# Reading the interface between a minibinder and LptC

The target is LptC, a bacterial periplasmic protein of the system that exports lipopolysaccharide. Its binding site here is made mostly of β-strands, which offer backbone for hydrogen bonding beside a patch of nonpolar side chains.

Target sequence: MKKRAITGIHRTGTAGAVLVVALVASACGSDLDTPVATEELQSMDADFVAYGMVTYVTANGLREGRIEADTAYIYENESTAVLRQMKLIFYDEVGNERATVTGLEGDWNQETNRMVARGDVVLFIHTDSSTIESPEIFYEPEIDRIWSDSATVRTMQDGSVQSGTAFESDMSFENLRIENMRGGARRIF

Starting minibinder, 66 residues: MKKVPQEIRIKKAEGRPAEVLKRYAERLIKKFSGNVEIEIEQPSKDKIIFRLYVNGELYEVMTVKL

All structures and binding effects described here are inferred by computation, and none has been measured.

At the start, the binder's fourth strand pairs with the target: binder Tyr59, Val61 and Thr63 make backbone hydrogen bonds with target Tyr56, Val54 and Tyr51, respectively. Binder Met62 and Val64 join Val20, Leu21 and Tyr24 of the first helix around target Phe48. Each variant is made from the best design so far, called the parent, and is compared with it.

## The paired strand and the Phe48 patch

Is the K47E+E60F+T63F variant expected to keep, gain or lose binding to the target?

Prediction: Likely to lose binding, so the starting design stays the parent. In the parent, Glu60 rests against target Thr55, Thr63 pairs with target Tyr51, and Lys47 has no steady contact. The variant cannot be placed reliably. Two bulky rings may crowd the paired strand, though their effects cannot be separated.

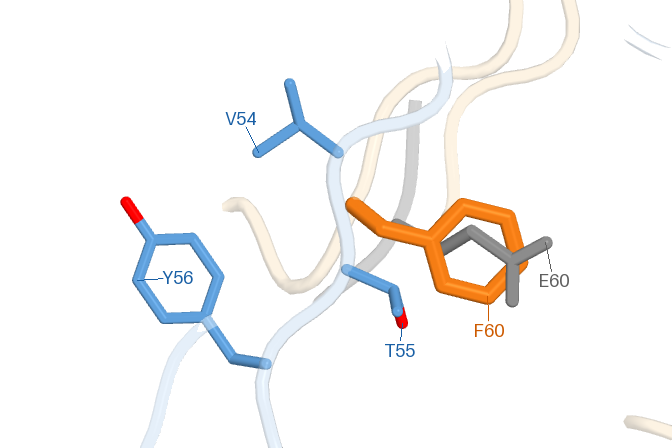
E60F is overlaid on the parent's pose, with the old side chain gray, the new one orange, and target Val54, Thr55 and Tyr56 blue. The close-ups each come from a single predicted structure, whose polar contacts are dashed; the description keeps to bonds found in a majority of the models.

Is Y24H+D46W predicted to bind more tightly or more loosely than the parent?

Prediction: More loosely, and it is set aside. Binder Tyr24 spans target Phe48, Ile74 and Glu76, while Asp46 sits in a loop without a lasting contact. No dependable pose emerges, but the smaller, more polar histidine plausibly covers this patch less well.

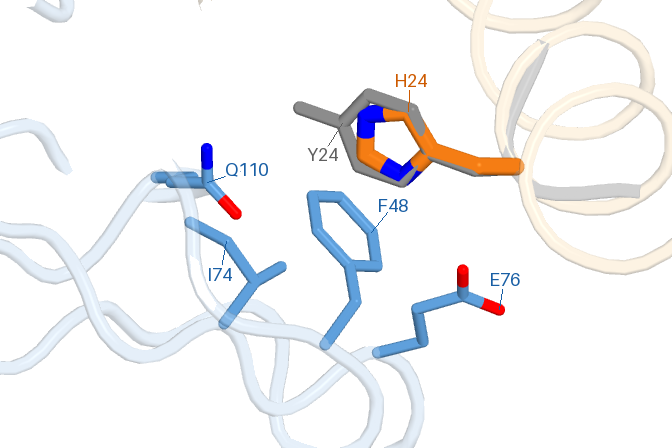
Y24H is overlaid on the parent's pose near target Phe48, Ile74 and Glu76.

What is the likely effect of N35D+E60Q?

Prediction: Likely a gain in binding, and both replacements carry forward. Binder Gln60 keeps the packing against target Thr55 and adds a hydrogen bond to it. An amide can donate as well as accept such bonds, which may explain the gain, although the loop replacement N35D, with no steady contact, is not tested separately. Nearby, binder Leu58 gains packing with target Tyr56, binder Tyr59 trades a hydrogen bond to Thr55 for packing, and binder Glu57 loses its salt bridge with target Arg63.

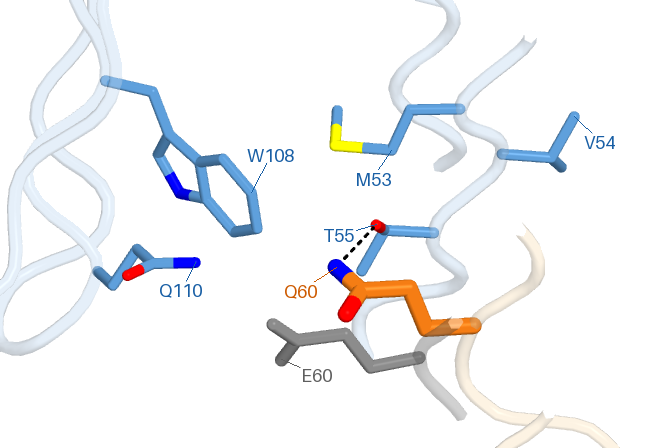
E60Q is shown with target Met53, Val54 and Thr55.

## The helix and the neighbouring strand

Which direction does predicted binding move with L21W+Y24R+L28Y+Y59L?

Prediction: Sharply downward, so the parent stays. Its Leu21 and Tyr24 lie against target Phe48, with Tyr24 also touching target Ile74 and hydrogen bonding to target Gln110. Binder Leu28 grazes Gln110, and binder Tyr59 covers target Thr55 and Tyr56. The variant has no trustworthy placement; extra bulk and a charge beside Phe48 are possible causes.

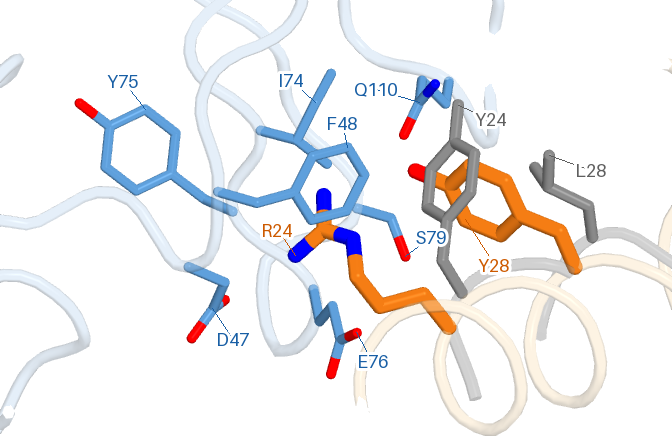
Y24R and L28Y are overlaid on the parent's pose near target Phe48, Ile74, Glu76 and Gln110.

Does modelled binding survive R23L+R27K intact?

Prediction: No, it weakens greatly, and neither replacement is kept. Binder position 23 only brushes target Glu76, before and after. Lys27 packs against Glu76 as Arg27 does and adds a hydrogen bond to its backbone, while the pose shifts. These contacts do not explain so large a loss, though less positive charge near the glutamate may contribute.

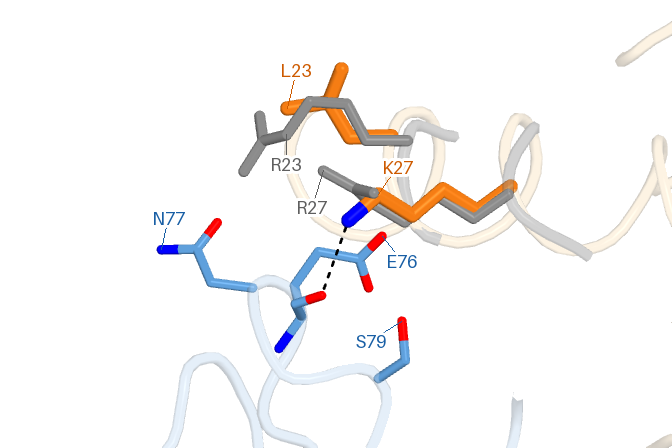
R27K and R23L appear by target Glu76, Asn77 and Ser79, with the parent overlaid on the new pose.

Does R16K+R27E+Q60R+T63M improve the predicted affinity?

Prediction: No, affinity drops steeply, and the parent stands. Its Arg27, Gln60 and Thr63 meet target Glu76, Thr55 and Tyr51, respectively, while Arg16 has no stable partner. The variant's contacts are uncertain. Glu27 could repel Glu76, and a long, charged Arg60 could disturb the hydrogen bond to Thr55.

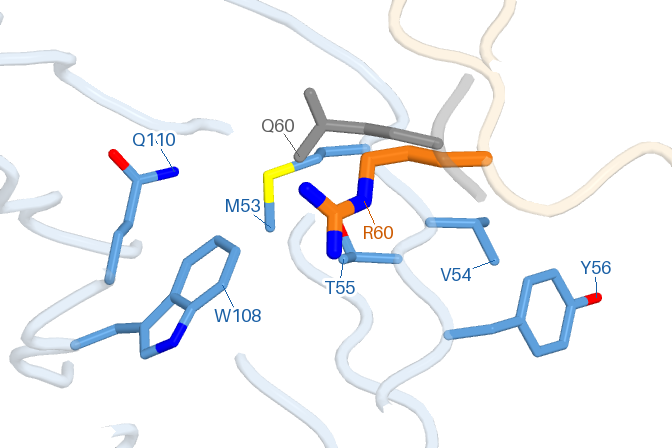
Q60R is overlaid on the parent's pose near target Val54, Thr55 and Tyr56.

Should R16N+L58V be expected to keep, gain or lose binding?

Prediction: Likely to lose binding, so it is dropped. Binder position 16 still makes no steady contact. Val58 retains leucine's contact with target Tyr56 and adds a backbone hydrogen bond to target Arg63. As the pose shifts, binder Arg27 gains a hydrogen bond to the backbone of target Glu76, but binder Val61 stops packing against target Val54. The lost packing may outweigh the new bonds.

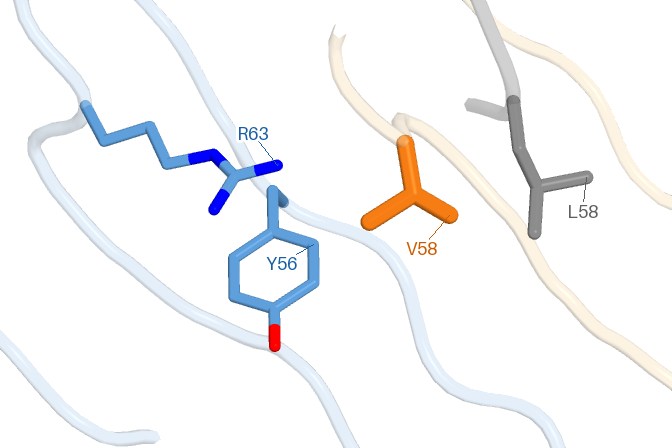
L58V appears by target Tyr56 and Arg63, with the parent overlaid on the new pose.

## The outer loops and the contact face

Is P5L+Q6K+S33D+L66V modelled as binding more tightly or more loosely than the parent?

Prediction: More tightly, and it becomes the parent. None of these binder positions holds a steady target contact before or after. The binder settles differently, restoring the salt bridge from its Glu57 to target Arg63 and losing the packing of its Leu58 against target Tyr56. The effect appears indirect and cannot be assigned to one replacement.

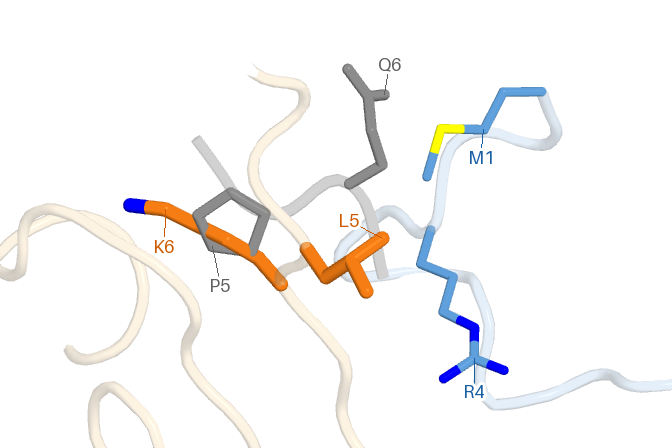
Q6K and P5L appear with target Met1 and Arg4, with the parent overlaid on the new pose.

What effect is Y24H+K45N+Y59L+M62V likely to have?

Prediction: Likely a large loss in binding, leaving the parent unchanged. Binder Lys45 has no regular contact, but the other replacements all shrink packing residues: Tyr24 on target Phe48, Ile74 and Glu76; Tyr59 on target Tyr56 and Thr58; and Met62 on target Phe48, Ala50 and Met53. No reliable complex results, perhaps because Phe48 loses cover from both helix and strand.

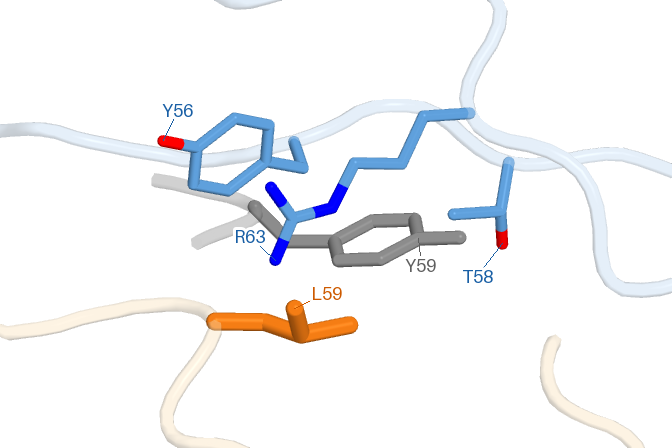
Y59L is shown with target Tyr56, Thr58 and Arg63.

Which way does computed binding move with E7Q+A13Y+E14M+Q60N?

Prediction: Far downward, and the variant is discarded. In the parent, Glu7 and Ala13 lack steady contacts, and Glu14 only skims target Val24. Asparagine keeps the amide of binder Gln60 but is one carbon shorter, so it may fail to reach target Thr55. With an uncertain pose and three accompanying replacements, that remains a guess.

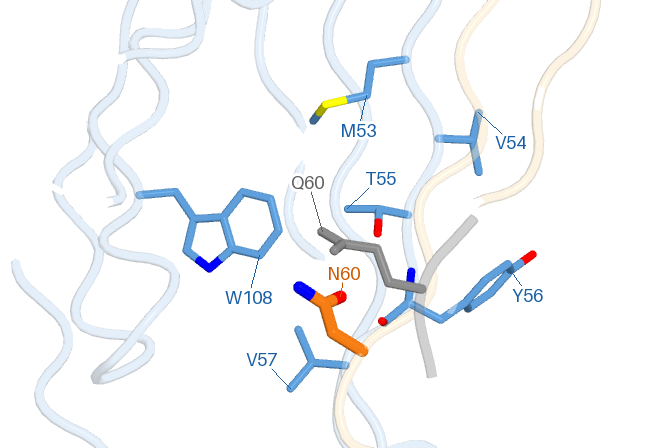
Q60N is shown with target Val54, Thr55 and Tyr56.

Is binding expected to survive I10W+R27H intact?

Prediction: No, it weakens, and the parent is retained. Binder position 10 has no lasting contact either way. In a shifted pose, His27 packs against target Glu76 and hydrogen bonds to it, but the salt bridge made by Arg27 is gone. A shorter, mostly neutral histidine is probably a poorer partner for the carboxylate.

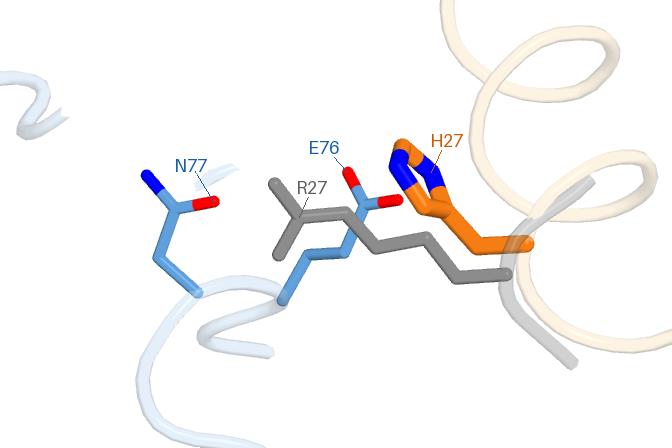
R27H is shown with target Glu76 and Asn77.

Does K3R+P43I improve the computed affinity?

Prediction: Yes, affinity improves, and both replacements are kept. Binder position 3 lies in a loop and position 43 in the second strand, and neither engages the target steadily before or after. The pose shifts, but the contacts offer no explanation. Isoleucine generally suits strands better than proline does, so the binder's own fold may benefit.

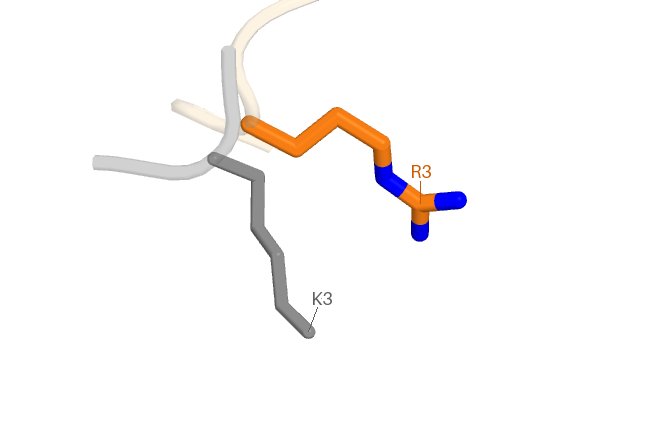
K3R is shown with the parent overlaid on the new pose and no target residue near enough to draw.

## Along the fourth strand and around it

Is L58E+Q60V+V61F+V64E expected to keep, gain or lose binding?

Prediction: Likely to lose binding by a wide margin, so the parent stays. Its Leu58, Gln60, Val61 and Val64 contact target Arg63, Thr55, Val54 and Phe48, respectively. The variant finds no convincing pose. Val60 cannot make a side-chain hydrogen bond, and Glu64 would bring charge to a nonpolar patch; either could contribute.

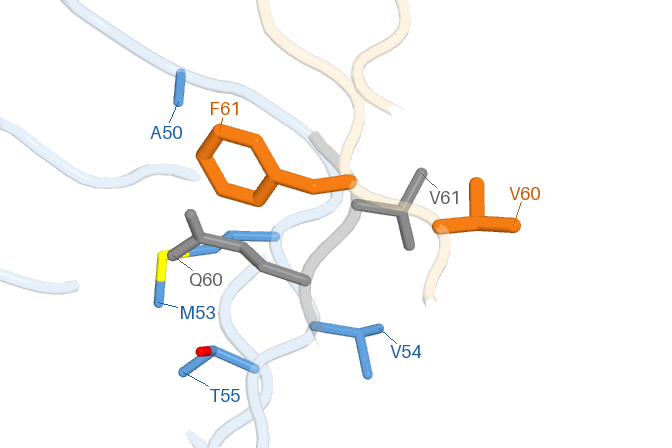
V61F and Q60V are overlaid on the parent's pose near target Met53, Val54 and Thr55.

Should M62Y+T63V bind more tightly or more loosely than the parent in the model?

Prediction: Much more loosely, and it is not kept. Binder Tyr62 touches target Phe48, Ala50 and Met53 just as Met62 does, and Val63 preserves the backbone pairing with target Tyr51. The unchanged partners do not explain the loss. The pose does shift, suggesting that a rigid ring may fit less well than flexible methionine.

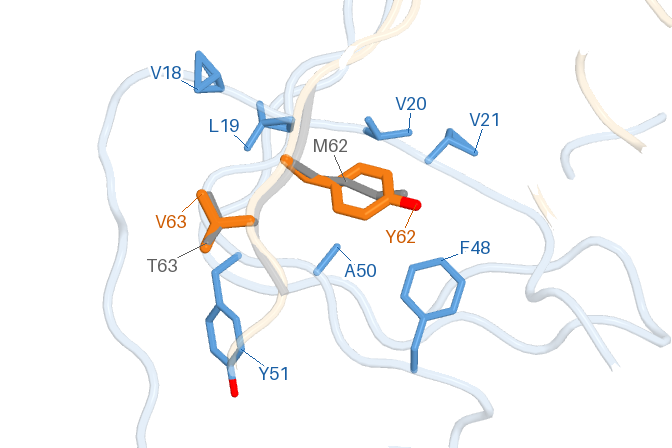
M62Y and T63V appear by target Phe48, Ala50 and Tyr51, with the parent overlaid on the new pose.

What is the likely effect of V4P+L28M+T63I?

Prediction: Likely a gain in binding, making this the new parent. Binder positions 4 and 28 have no steady contacts before or after, and Ile63 keeps the backbone bond to target Tyr51. Elsewhere, binder Lys31 gains a hydrogen bond to the backbone of target Gln110. That bond, or isoleucine's preference for strands, may help, but no replacement is isolated.

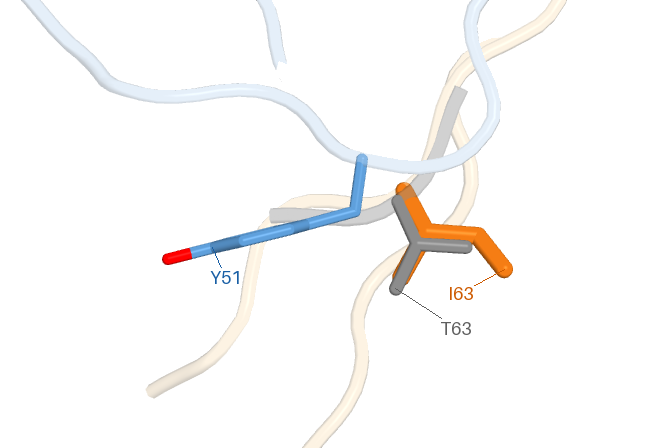
T63I is shown with target Tyr51.

In which direction does predicted binding move with L52Q+N55D?

Prediction: Nowhere; it stays about flat, and the parent is kept. Binder position 52, in the third strand, and position 55, in a loop, have no persistent target contact in either design. This may be why added polarity and charge matter little.

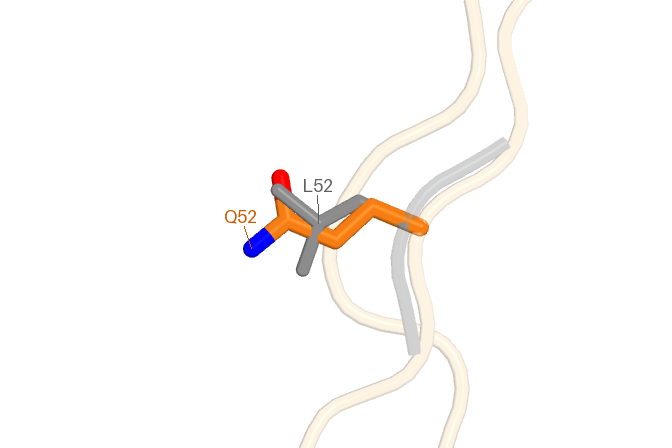
L52Q is shown with the parent overlaid on the new pose and no target residue within drawing range.

Does modelled binding come through K31R+Y59M intact?

Prediction: Yes, about intact, though the replacements are not adopted. Binder Arg31 keeps the hydrogen bond to the backbone of target Gln110, adds one to that of target Glu111, and packs against Glu111. Binder Met59 retains pairing and packing with target Tyr56 but loses tyrosine's contact with target Thr55. The pose shifts, bringing binder Arg27 against target Ser79. The gains and the loss may cancel.

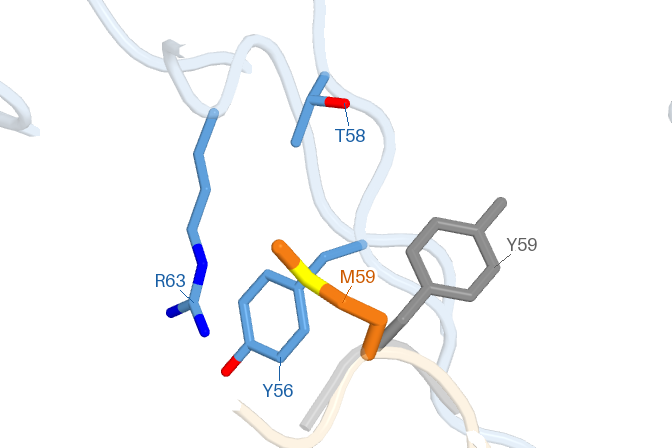
Y59M appears by target Tyr56, Thr58 and Arg63, with the parent overlaid on the new pose.

Does R23K+V61R improve the expected affinity?

Prediction: No, affinity is about steady, and the parent remains. Binder Lys23, like Arg23, only grazes target Glu76. In a shifted pose, Arg61 loses valine's packing against target Val54 but keeps the backbone hydrogen bond. Pairing may matter more here than packing, which also weakens the packing explanation for R16N+L58V.

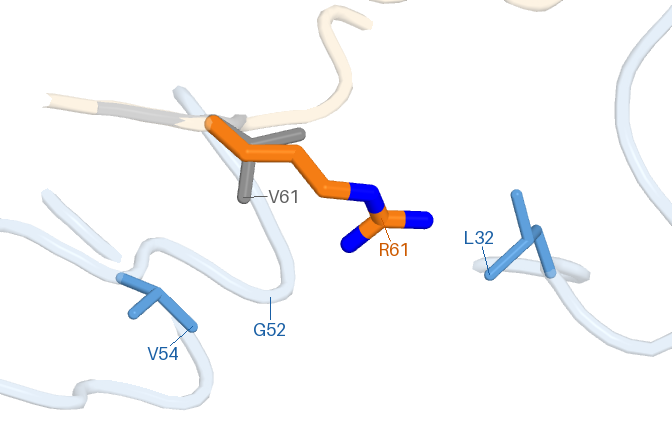
V61R appears by target Leu32, Gly52 and Val54, with the parent overlaid on the new pose.

## The whole interface

The best design carries N35D+E60Q, P5L+Q6K+S33D+L66V, K3R+P43I and V4P+L28M+T63I. It is predicted to bind far better than the start, and its interface is modelled with confidence.

Final sequence: MKRPLKEIRIKKAEGRPAEVLKRYAERMIKKFDGDVEIEIEQISKDKIIFRLYVNGELYQVMIVKV

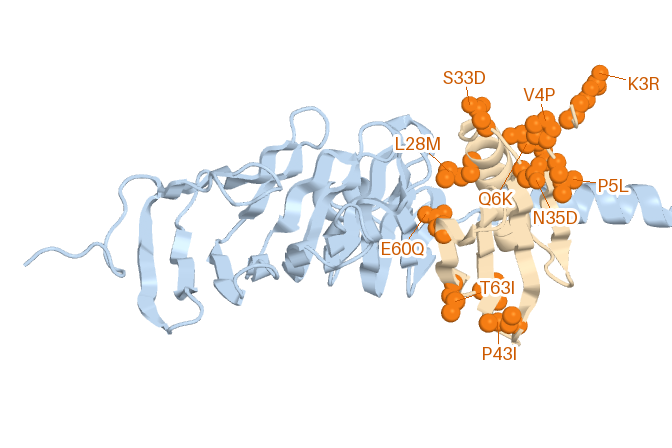
The final complex shows the target in pale blue and the binder in pale orange, with side chains that differ from the start as orange spheres.

The predictions favor a binder strand whose positions 59, 61 and 63 pair with target Tyr56, Val54 and Tyr51. These side chains have some freedom: Met59 and Arg61 appear in neutral variants, and Ile63 in an improved one. Between them, the favored residues are glutamine at 60, hydrogen bonding to target Thr55, and flexible, nonpolar methionine at 62. Binder Leu58 and Lys65 flank the pairing, against target Tyr56 and Tyr51.

Around target Phe48, the predictions favor nonpolar and aromatic cover from binder Val20, Leu21, Tyr24, Met62 and Val64. At the edge, they favor binder Arg27 for a salt bridge with target Glu76, and a long hydrogen-bond donor at 31 for the backbone of target Gln110. Replacements away from the interface can also help, for reasons the contacts leave unclear.

Because every variant combines replacements, advice on single positions remains inference. Within that limit, the predictions favor avoiding charge beside target Phe48, smaller side chains at binder positions 24 and 62, a ring at 62, and the loss of binder Arg27 or Gln60.